The target is a DUF3850 domain-containing protein from Ruminococcus.

Target sequence: MKTHNLKLSIDFCDAVLSGEKTFEVRKNDRGFQTGDLIRFIPTDGTSYRSSDGTVREHAKHEISGHTYKITYILNGWGIKNGYVVLGIKEYRQTEEVKHGDWLKPGNDPIDNKQWICSECKGLTETAYYCGHCYYNYCPNCGTRMDGVANG

Starting minibinder sequence: QNVDLKKLEWAINLKLNTIEIEDKNTGEKVKLNADQIRKVLMLVGGKSEEELSQMSDEEVVDKLDDMGLEDPEEFGKKMAQKADQIFALAQ

Folding the sequences together gives this model.
């Protein structure tokens, strides 16, 4: 999964940010693949460069704080050779869902109703001895109790 | 400052399909249209005349700008190395 930095005319930034414009027509010169990310660089159609490698942009727009995912790539159908249409959708880094396990308190094996969330250490009781804790989420902290590694 | 005597700055206008280049050493400025920019891409971009003839004016100017974004230091060096030839294109 690669992240592509692409210029976007300031004239289109609002429409892309709002979700009205869900596509980009681009040269297929960067190895675009479905699942790749895009970060837009707003432009007013002018830019400044120098031989020492300095790059300056005049336009500012809120969209530079947002990331997009390529969901589809279309070519052909009258699209100019060497170009593709990229279907895009805003990619929001979801808050990492905490994943945890139900643990036994380390004391008395006879009392099997009690469970401890691995993440918050909150004590929870079930209706059954020696059973599994039936809660799929910790009722104290909201952790998903499925044993998936946190990443 | 005797390491690099060729200092160029250029402003790209994607709406007019032009580039304005200044030699910071001399103060000379030139403005190039898309046909002249095609010749710049032959000098610094490794593009053939055949490739460039099949590109629209907008594509040509956008390609020059993109090359400066992909590798700003390397492209900047190439532009500086060809500065005299680039300025000659402005007639």
């Amino acid at each position: 999964m690669k992240t592509h930095n692409l210029k976007l005319s300031i004239d289109f930034c609002d429409a892309v940010l709002s979700g009205e414009k869900t596509f980009e027509v681009r040269k297929n010169d960067r190895g675009f693949q479905t699942g790749d990310l895009i970060r837009f660089i707003p432009t007013d159609g002018t830019s400044y460069r120098s031989s020492d490698g300095t790059v300056r942009e005049h336009a500012k727009h809120e969209i530079s704080g947002h990331t997009y995912k390529i969901t589809y790539i279309l070519n052909g159908w009258g699209i100019k050779n060497g170009y593709v249409v990229l279907g895009i959708k805003e990619y929001r880094q979801t808050e990492e869902v905490k994943h945890g396990d139900w643990l036994k308190p380390g004391n008395d094996p006879i009392d099997n109703k009690q469970w401890i969330c691995s993440e918050c250490k909150g004590l929870t009781e079930t209706a059954y001895y020696c059973g599994h804790c039936y809660y799929n989420y910790c009722p104290n902290c909201g952790t998903r109790m499925d044993g998936v590694a946190n990443g | 400052q005797n390491v690099d005597l060729k200092k160029l700055e250029w402003a790209i206008n994607l709406k007019l399909n032009t580039i304005e280049i200044e030699d910071k050493n001399t103060g000379e400025k030139v403005k190039l249209n898309a046909d002249q920019i095609r010749k710049v891409l032959m000098l610094v971009g490794g593009k053939s005349e055949e490739e460039l003839s099949q590109m629209s004016d907008e594509e040509v100017v956008d390609k020059l700008d993109d090359m400066g974004l992909e590798d700003p230091e390397e492209f900047g060096k190439k532009m500086a190395q060809k500065a005299d030839q680039i300025f000659a294109l402005a007639q």

All structures and effects on binding here are computational predictions, not measurements.

Round 1 tries W10Y, L64F, D65S and K78R. The model suggests that they leave affinity higher than before, so all four are kept. Binder Ser65 hydrogen-bonds to target Arg49, giving up aspartate's salt bridges to target Lys7 and Arg49. Binder Tyr10 preserves tryptophan's backbone pairing with that arginine, while positions 64 and 78 make no lasting target contact. No single swap can take the credit.

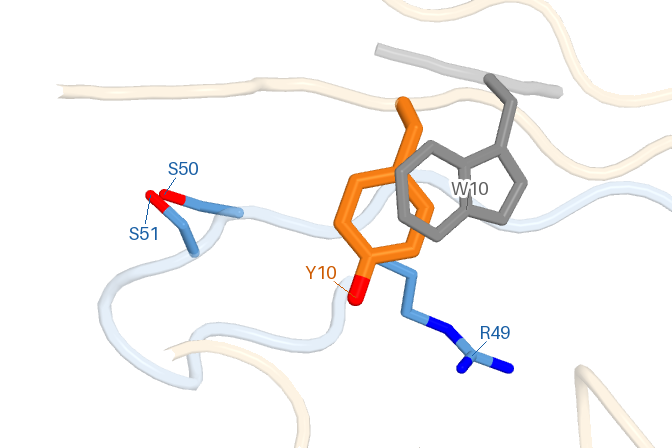
W10Y beside target Arg49, Ser50 and Ser51, with the old side chain gray, the new one orange and target residues blue. The close-ups each come from a single predicted structure, whose polar contacts are dashed; some don't hold up in repeat predictions, and the text doesn't count them.

Round 2 tries L8M, E9H, A11S and P72R. Honestly, this mutant looks like a step backward in the prediction, and it is dropped. Binder His9 gains a hydrogen bond to target Tyr48, but Ser11 loses alanine's packing against that ring, a possible cost of turning polar. Binder Met8 and Arg72 keep their predecessors' contacts.

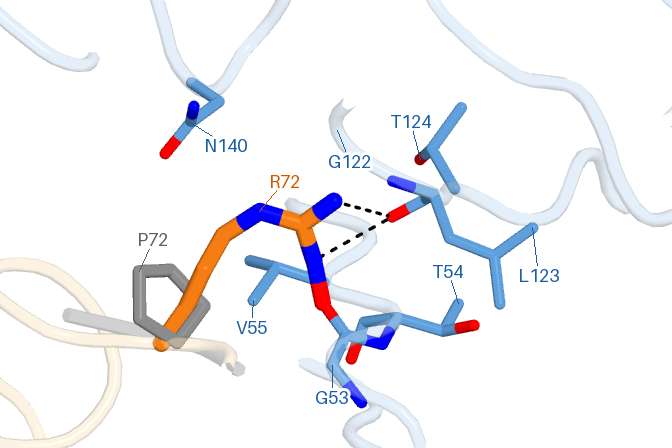
P72R near target Gly53, Thr54 and Val55, with the old binder laid onto the new pose.

In round 3, introducing K7Y, L8S, L69D and P72S sharply lowers predicted affinity, and the model cannot place the binder reliably. Binder Leu69 had rested against target Lys7, Ile41, Arg49 and Val55, and binder Pro72 against target Gly53 and Val55. Polar replacements may suit this partly greasy surface poorly.

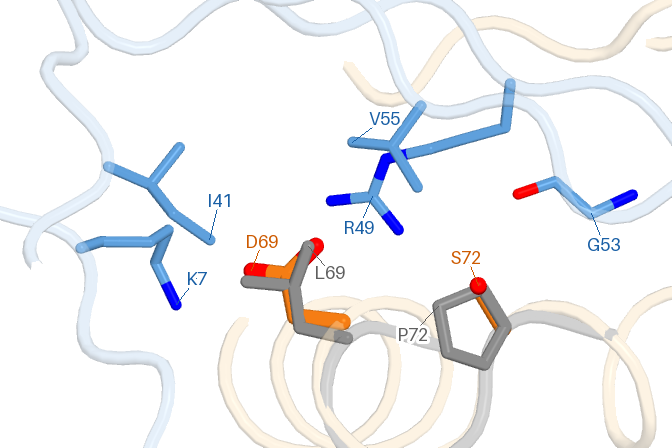
L69D and P72S laid onto the earlier pose, near target Lys7, Ile41, Arg49, Gly53 and Val55.

Round 4 compares the best design so far with its L14K, D62E, E70A variant. The better predicted binder is the former by far; the variant's placement is uncertain. Binder Ala70 cannot make glutamate's salt bridge to target Arg30. Binder Leu14 had also leaned on target Lys7, which a lysine might repel.

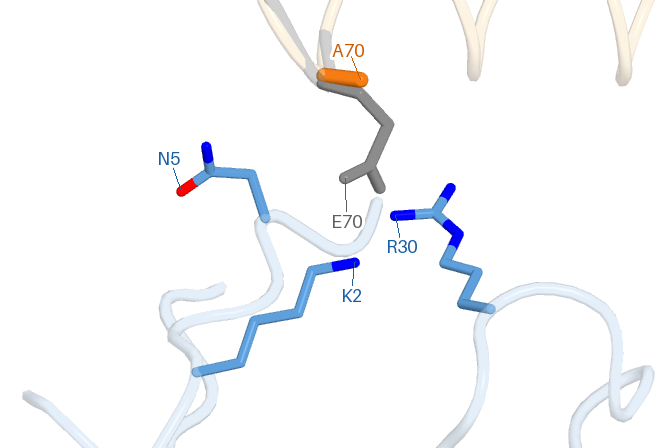
E70A laid onto the earlier pose, near target Lys2, Asn5 and Arg30.

Round 5 brings A11I, K47L and E70D. Put simply, they are predicted to make the binder stick more tightly, and they carry forward. Binder Ile11 lies against target Tyr48 as alanine did, plausibly offering the ring more nonpolar surface. Binder Asp70 retains the salt bridge to target Arg30, and binder Leu47 has no steady partner on the target.

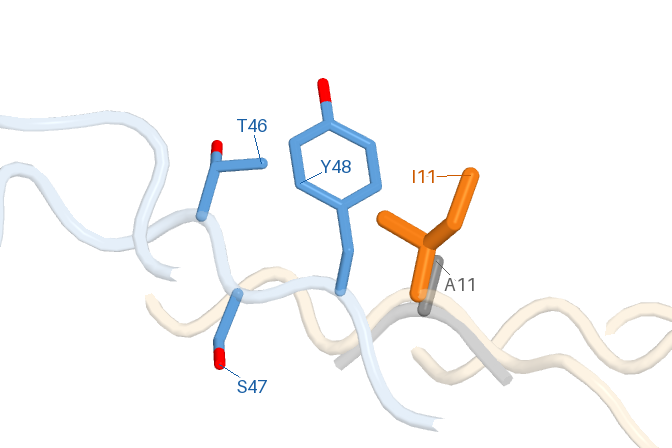
A11I beside target Thr46, Ser47 and Tyr48.

Introduced into the best design so far in round 6, E9Y, I11S and G68D produce a large loss in modelled binding. Binder Tyr9 now meets target Tyr48 and Ser50, and binder Asp68 forms a salt bridge with target Arg49. Yet serine at binder position 11 again only grazes target Tyr48, and that lost packing may outweigh the additions.

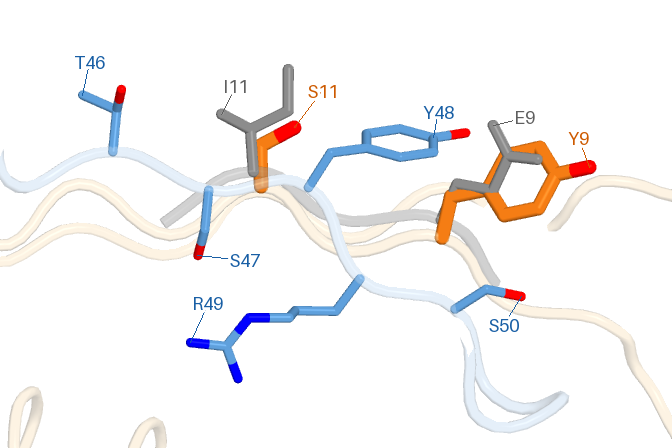
E9Y and I11S along target residues Thr46 to Ser50.

Round 7 tries I11P, E20T and D70E, which the model suggests leave affinity lower than before. Binder Pro11 gives up the packing on target Tyr48, although binder Glu9 now reaches that ring. Binder Glu70 loses the bridge to target Arg30, but glutamate made it earlier, so length alone is an unlikely cause. Binder position 20 stays off the interface.

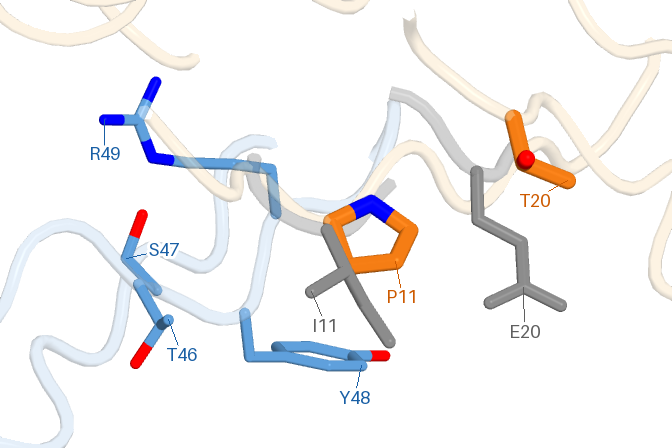
I11P and E20T, shown with target residues Thr46 to Arg49.

In round 8, the P72F, G76H, A80Q mutant looks like a long step backward, with no dependable predicted complex. Binder Pro72 had sat against target Gly53 and Val55, while binder Gly76 and Ala80 just brushed the target around Ser51. All three replacements are bulkier and may crowd this close approach.

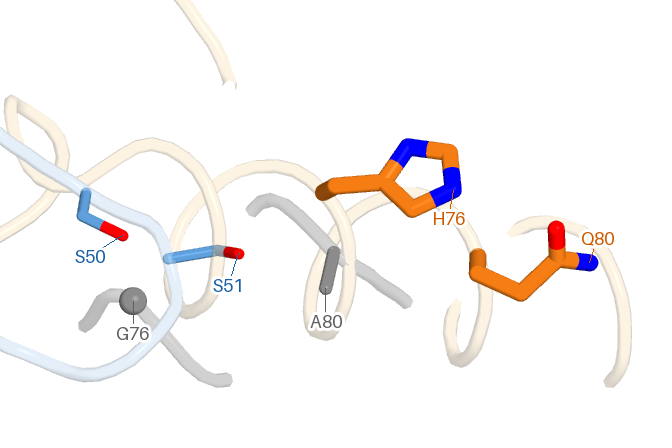
G76H and A80Q laid onto the earlier pose, near target Ser50 and Ser51.

In round 9, introducing K6Q, S65E and P72L greatly lowers computed affinity and leaves the binding mode unresolved. Binder Ser65 had hydrogen-bonded to target Arg49. Glutamate complements that charge but may be too long for the site, and losing binder Pro72 could also contribute.

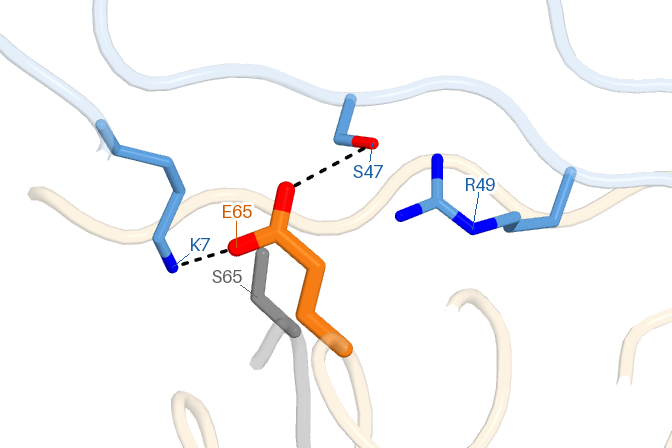
S65E near target Lys7, Ser47 and Arg49.

Round 10 tries Y10M, L14Q, D66L and E73R. Of this variant and the best design so far, the latter is expected to bind far better. The variant has no trustworthy placement, but leucine cannot replace binder Asp66's salt bridges to target Lys7 and Arg30. The swaps also remove the aromatic ring of binder Tyr10, which packed against target Arg49.

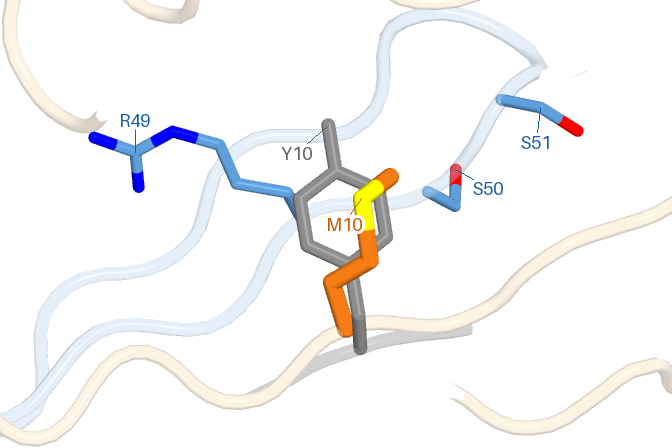
Y10M beside target Arg49, Ser50 and Ser51.

Round 11 brings E9D, Y10F, D66E and P72D. Put simply, the binder is predicted to stick much less tightly, and where it sits is unclear. Binder Glu66 keeps the charge that paired with target Lys7 and Arg30 but changes its reach. Binder Asp72 puts a charge where proline met nonpolar target Val55. Either could be costly.

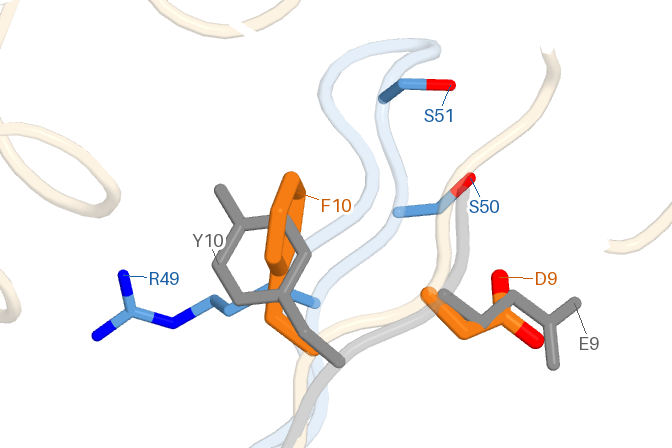
Y10F and E9D laid onto the earlier pose, beside target Arg49, Ser50 and Ser51.

Introduced in round 12, L8A, E9G and L14F produce a large loss in predicted binding, with no convincing docked arrangement. Binder Leu8 and Leu14 had made backbone hydrogen bonds to target Ser51 and Gly45, respectively, at opposite ends of the paired strands. Flexible glycine may loosen the binder's strand, and phenylalanine may fit poorly against target Lys7.

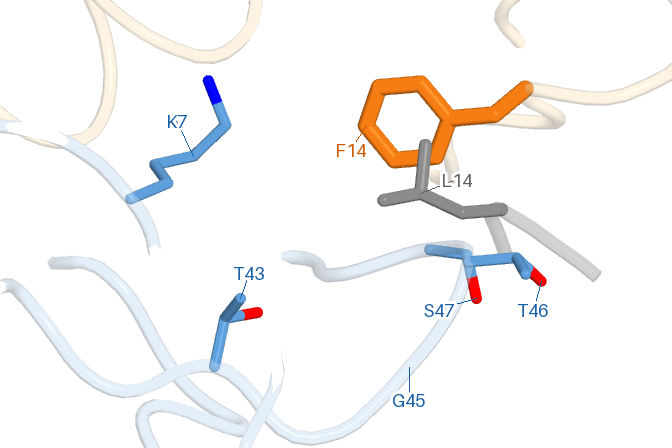
L14F near target Lys7, Thr43 and Gly45.

Round 13 tries Y10T, I12W and G76H. The model suggests that they leave affinity far lower, and it settles on no clear complex. Binder Tyr10 and Ile12 had both pressed against target Arg49. Shrinking one while enlarging the other plausibly spoils that fit.

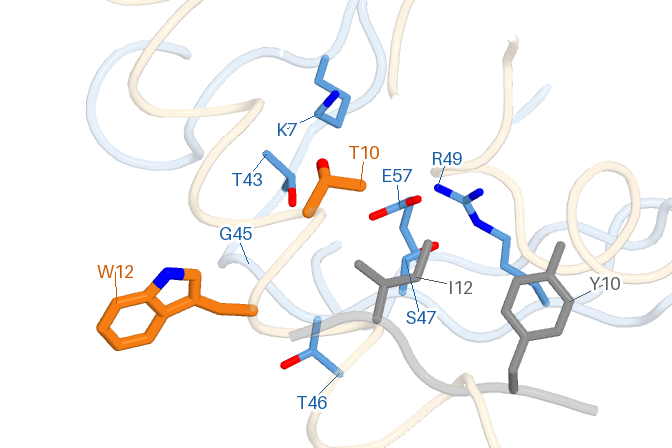
I12W and Y10T laid onto the earlier pose, near target Lys7, Ser47 and Arg49.

In round 14, the L69I mutant looks like an improvement in predicted binding, and it becomes the best design so far. Like leucine, binder Ile69 touches target Lys7 and Ile41, but it trades target Arg49 and Val55 for Asn5. Elsewhere, binder Ser65 gains a hydrogen bond to target Lys7, and binder Glu59 a salt bridge to target Lys80. This lone swap earns the credit, perhaps because branching nearer the backbone seats the helix better.

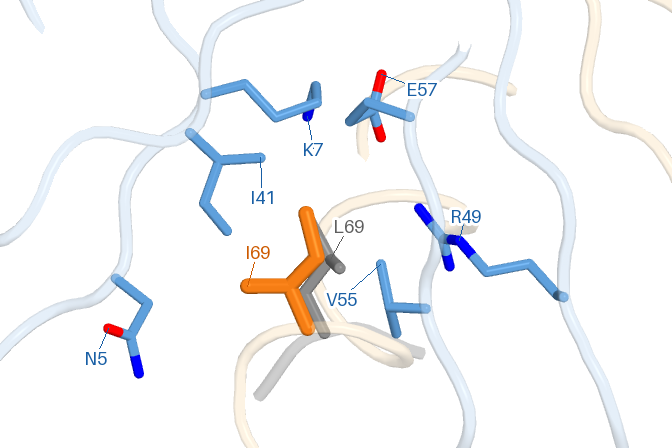
L69I among target Asn5, Lys7, Ile41, Arg49 and Val55.

In round 15, introducing Y10F lowers predicted affinity, so tyrosine stays. Binder Phe10 keeps the backbone bond to target Arg49 and the packing on target Arg49 and Ser50, and even adds Ser51. The missing hydroxyl appears to matter, but the contacts do not show why.

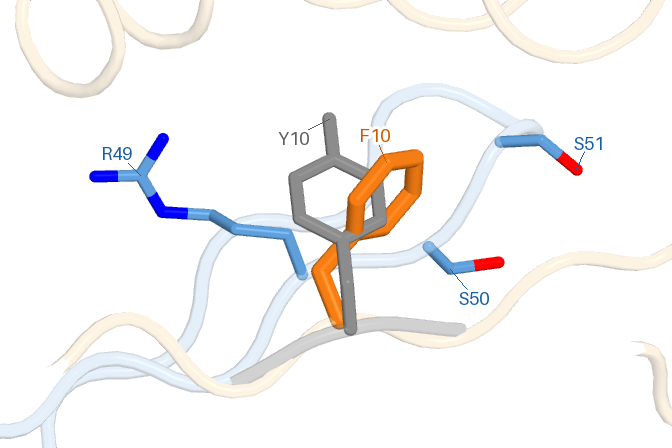
Y10F beside target Arg49, Ser50 and Ser51.

Round 16 sets L8A, Y10M, I11V and I69A against the best design so far. The existing design is much the better predicted binder, and the variant cannot be positioned with confidence. Every swap trims a side chain, probably thinning the packing of binder Tyr10 on target Arg49, Ile11 on target Tyr48, and Ile69 on target Ile41.

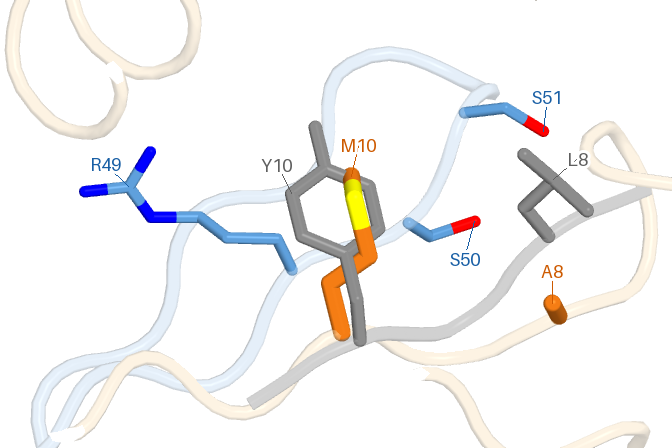
Y10M and L8A laid onto the earlier pose, beside target Arg49, Ser50 and Ser51.

Round 17 brings L14T, D62Y and S65E. Put simply, they are expected to make the binder stick far less tightly, and no reliable complex emerges. All three old binder residues had engaged target Lys7: Leu14 by packing, Asp62 by a salt bridge and Ser65 by a hydrogen bond. Disturbing them together likely undoes that lysine's surroundings.

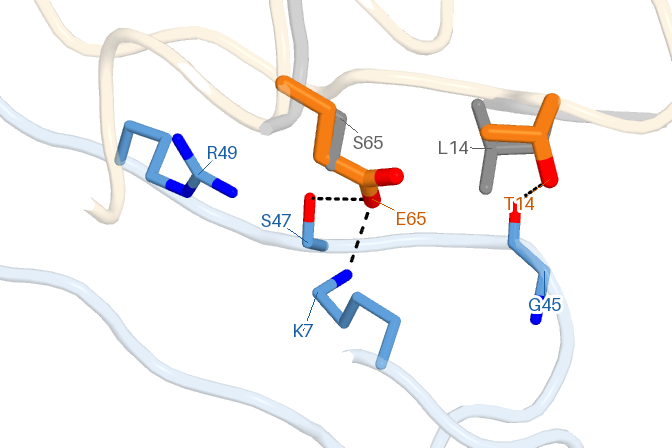
S65E and L14T near target Lys7, Gly45, Ser47 and Arg49.

The overall best design comes from round 14 and is predicted to bind far better than the start. It carries W10Y, A11I, K47L, L64F, D65S, L69I, E70D and K78R.

Final sequence: QNVDLKKLEYIINLKLNTIEIEDKNTGEKVKLNADQIRKVLMLVGGLSEEELSQMSDEEVVDKFSDMGIDDPEEFGKRMAQKADQIFALAQ

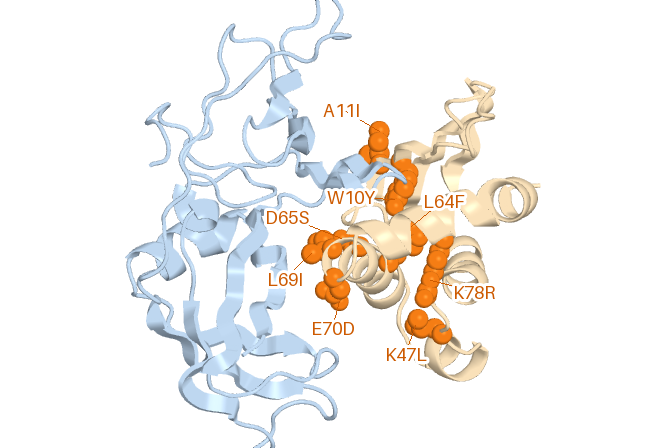
The final complex, with the target pale blue, the binder pale orange and side chains that differ from the start as orange spheres.

Against this target, the predictions favor a binder strand whose backbone pairs through positions 8, 10, 12 and the adjoining 14 with target Ser51, Arg49, Ser47 and Gly45. Along it, they prefer tyrosine to phenylalanine at 10, with nonpolar packing from binder Ile11 on target Tyr48, Ile12 on target Arg49, and Leu14 on target Lys7.

They also favor an acidic binder helix facing the target's positive charges: Glu59 for target Lys80, Asp62 and Asp66 for target Lys7, and Asp66 and Asp70 for target Arg30. A small, hydrogen-bonding Ser65, isoleucine rather than leucine at 69, and a compact Pro72 complete the binder's face.

Designs fare worse in the predictions with serine or proline at binder position 11, glutamate at 65, histidine at 76, or any tested replacement of Leu14 or Pro72. Those warnings come from grouped swaps, so they are less certain than the preferences for Ile69 and Tyr10, each tested alone.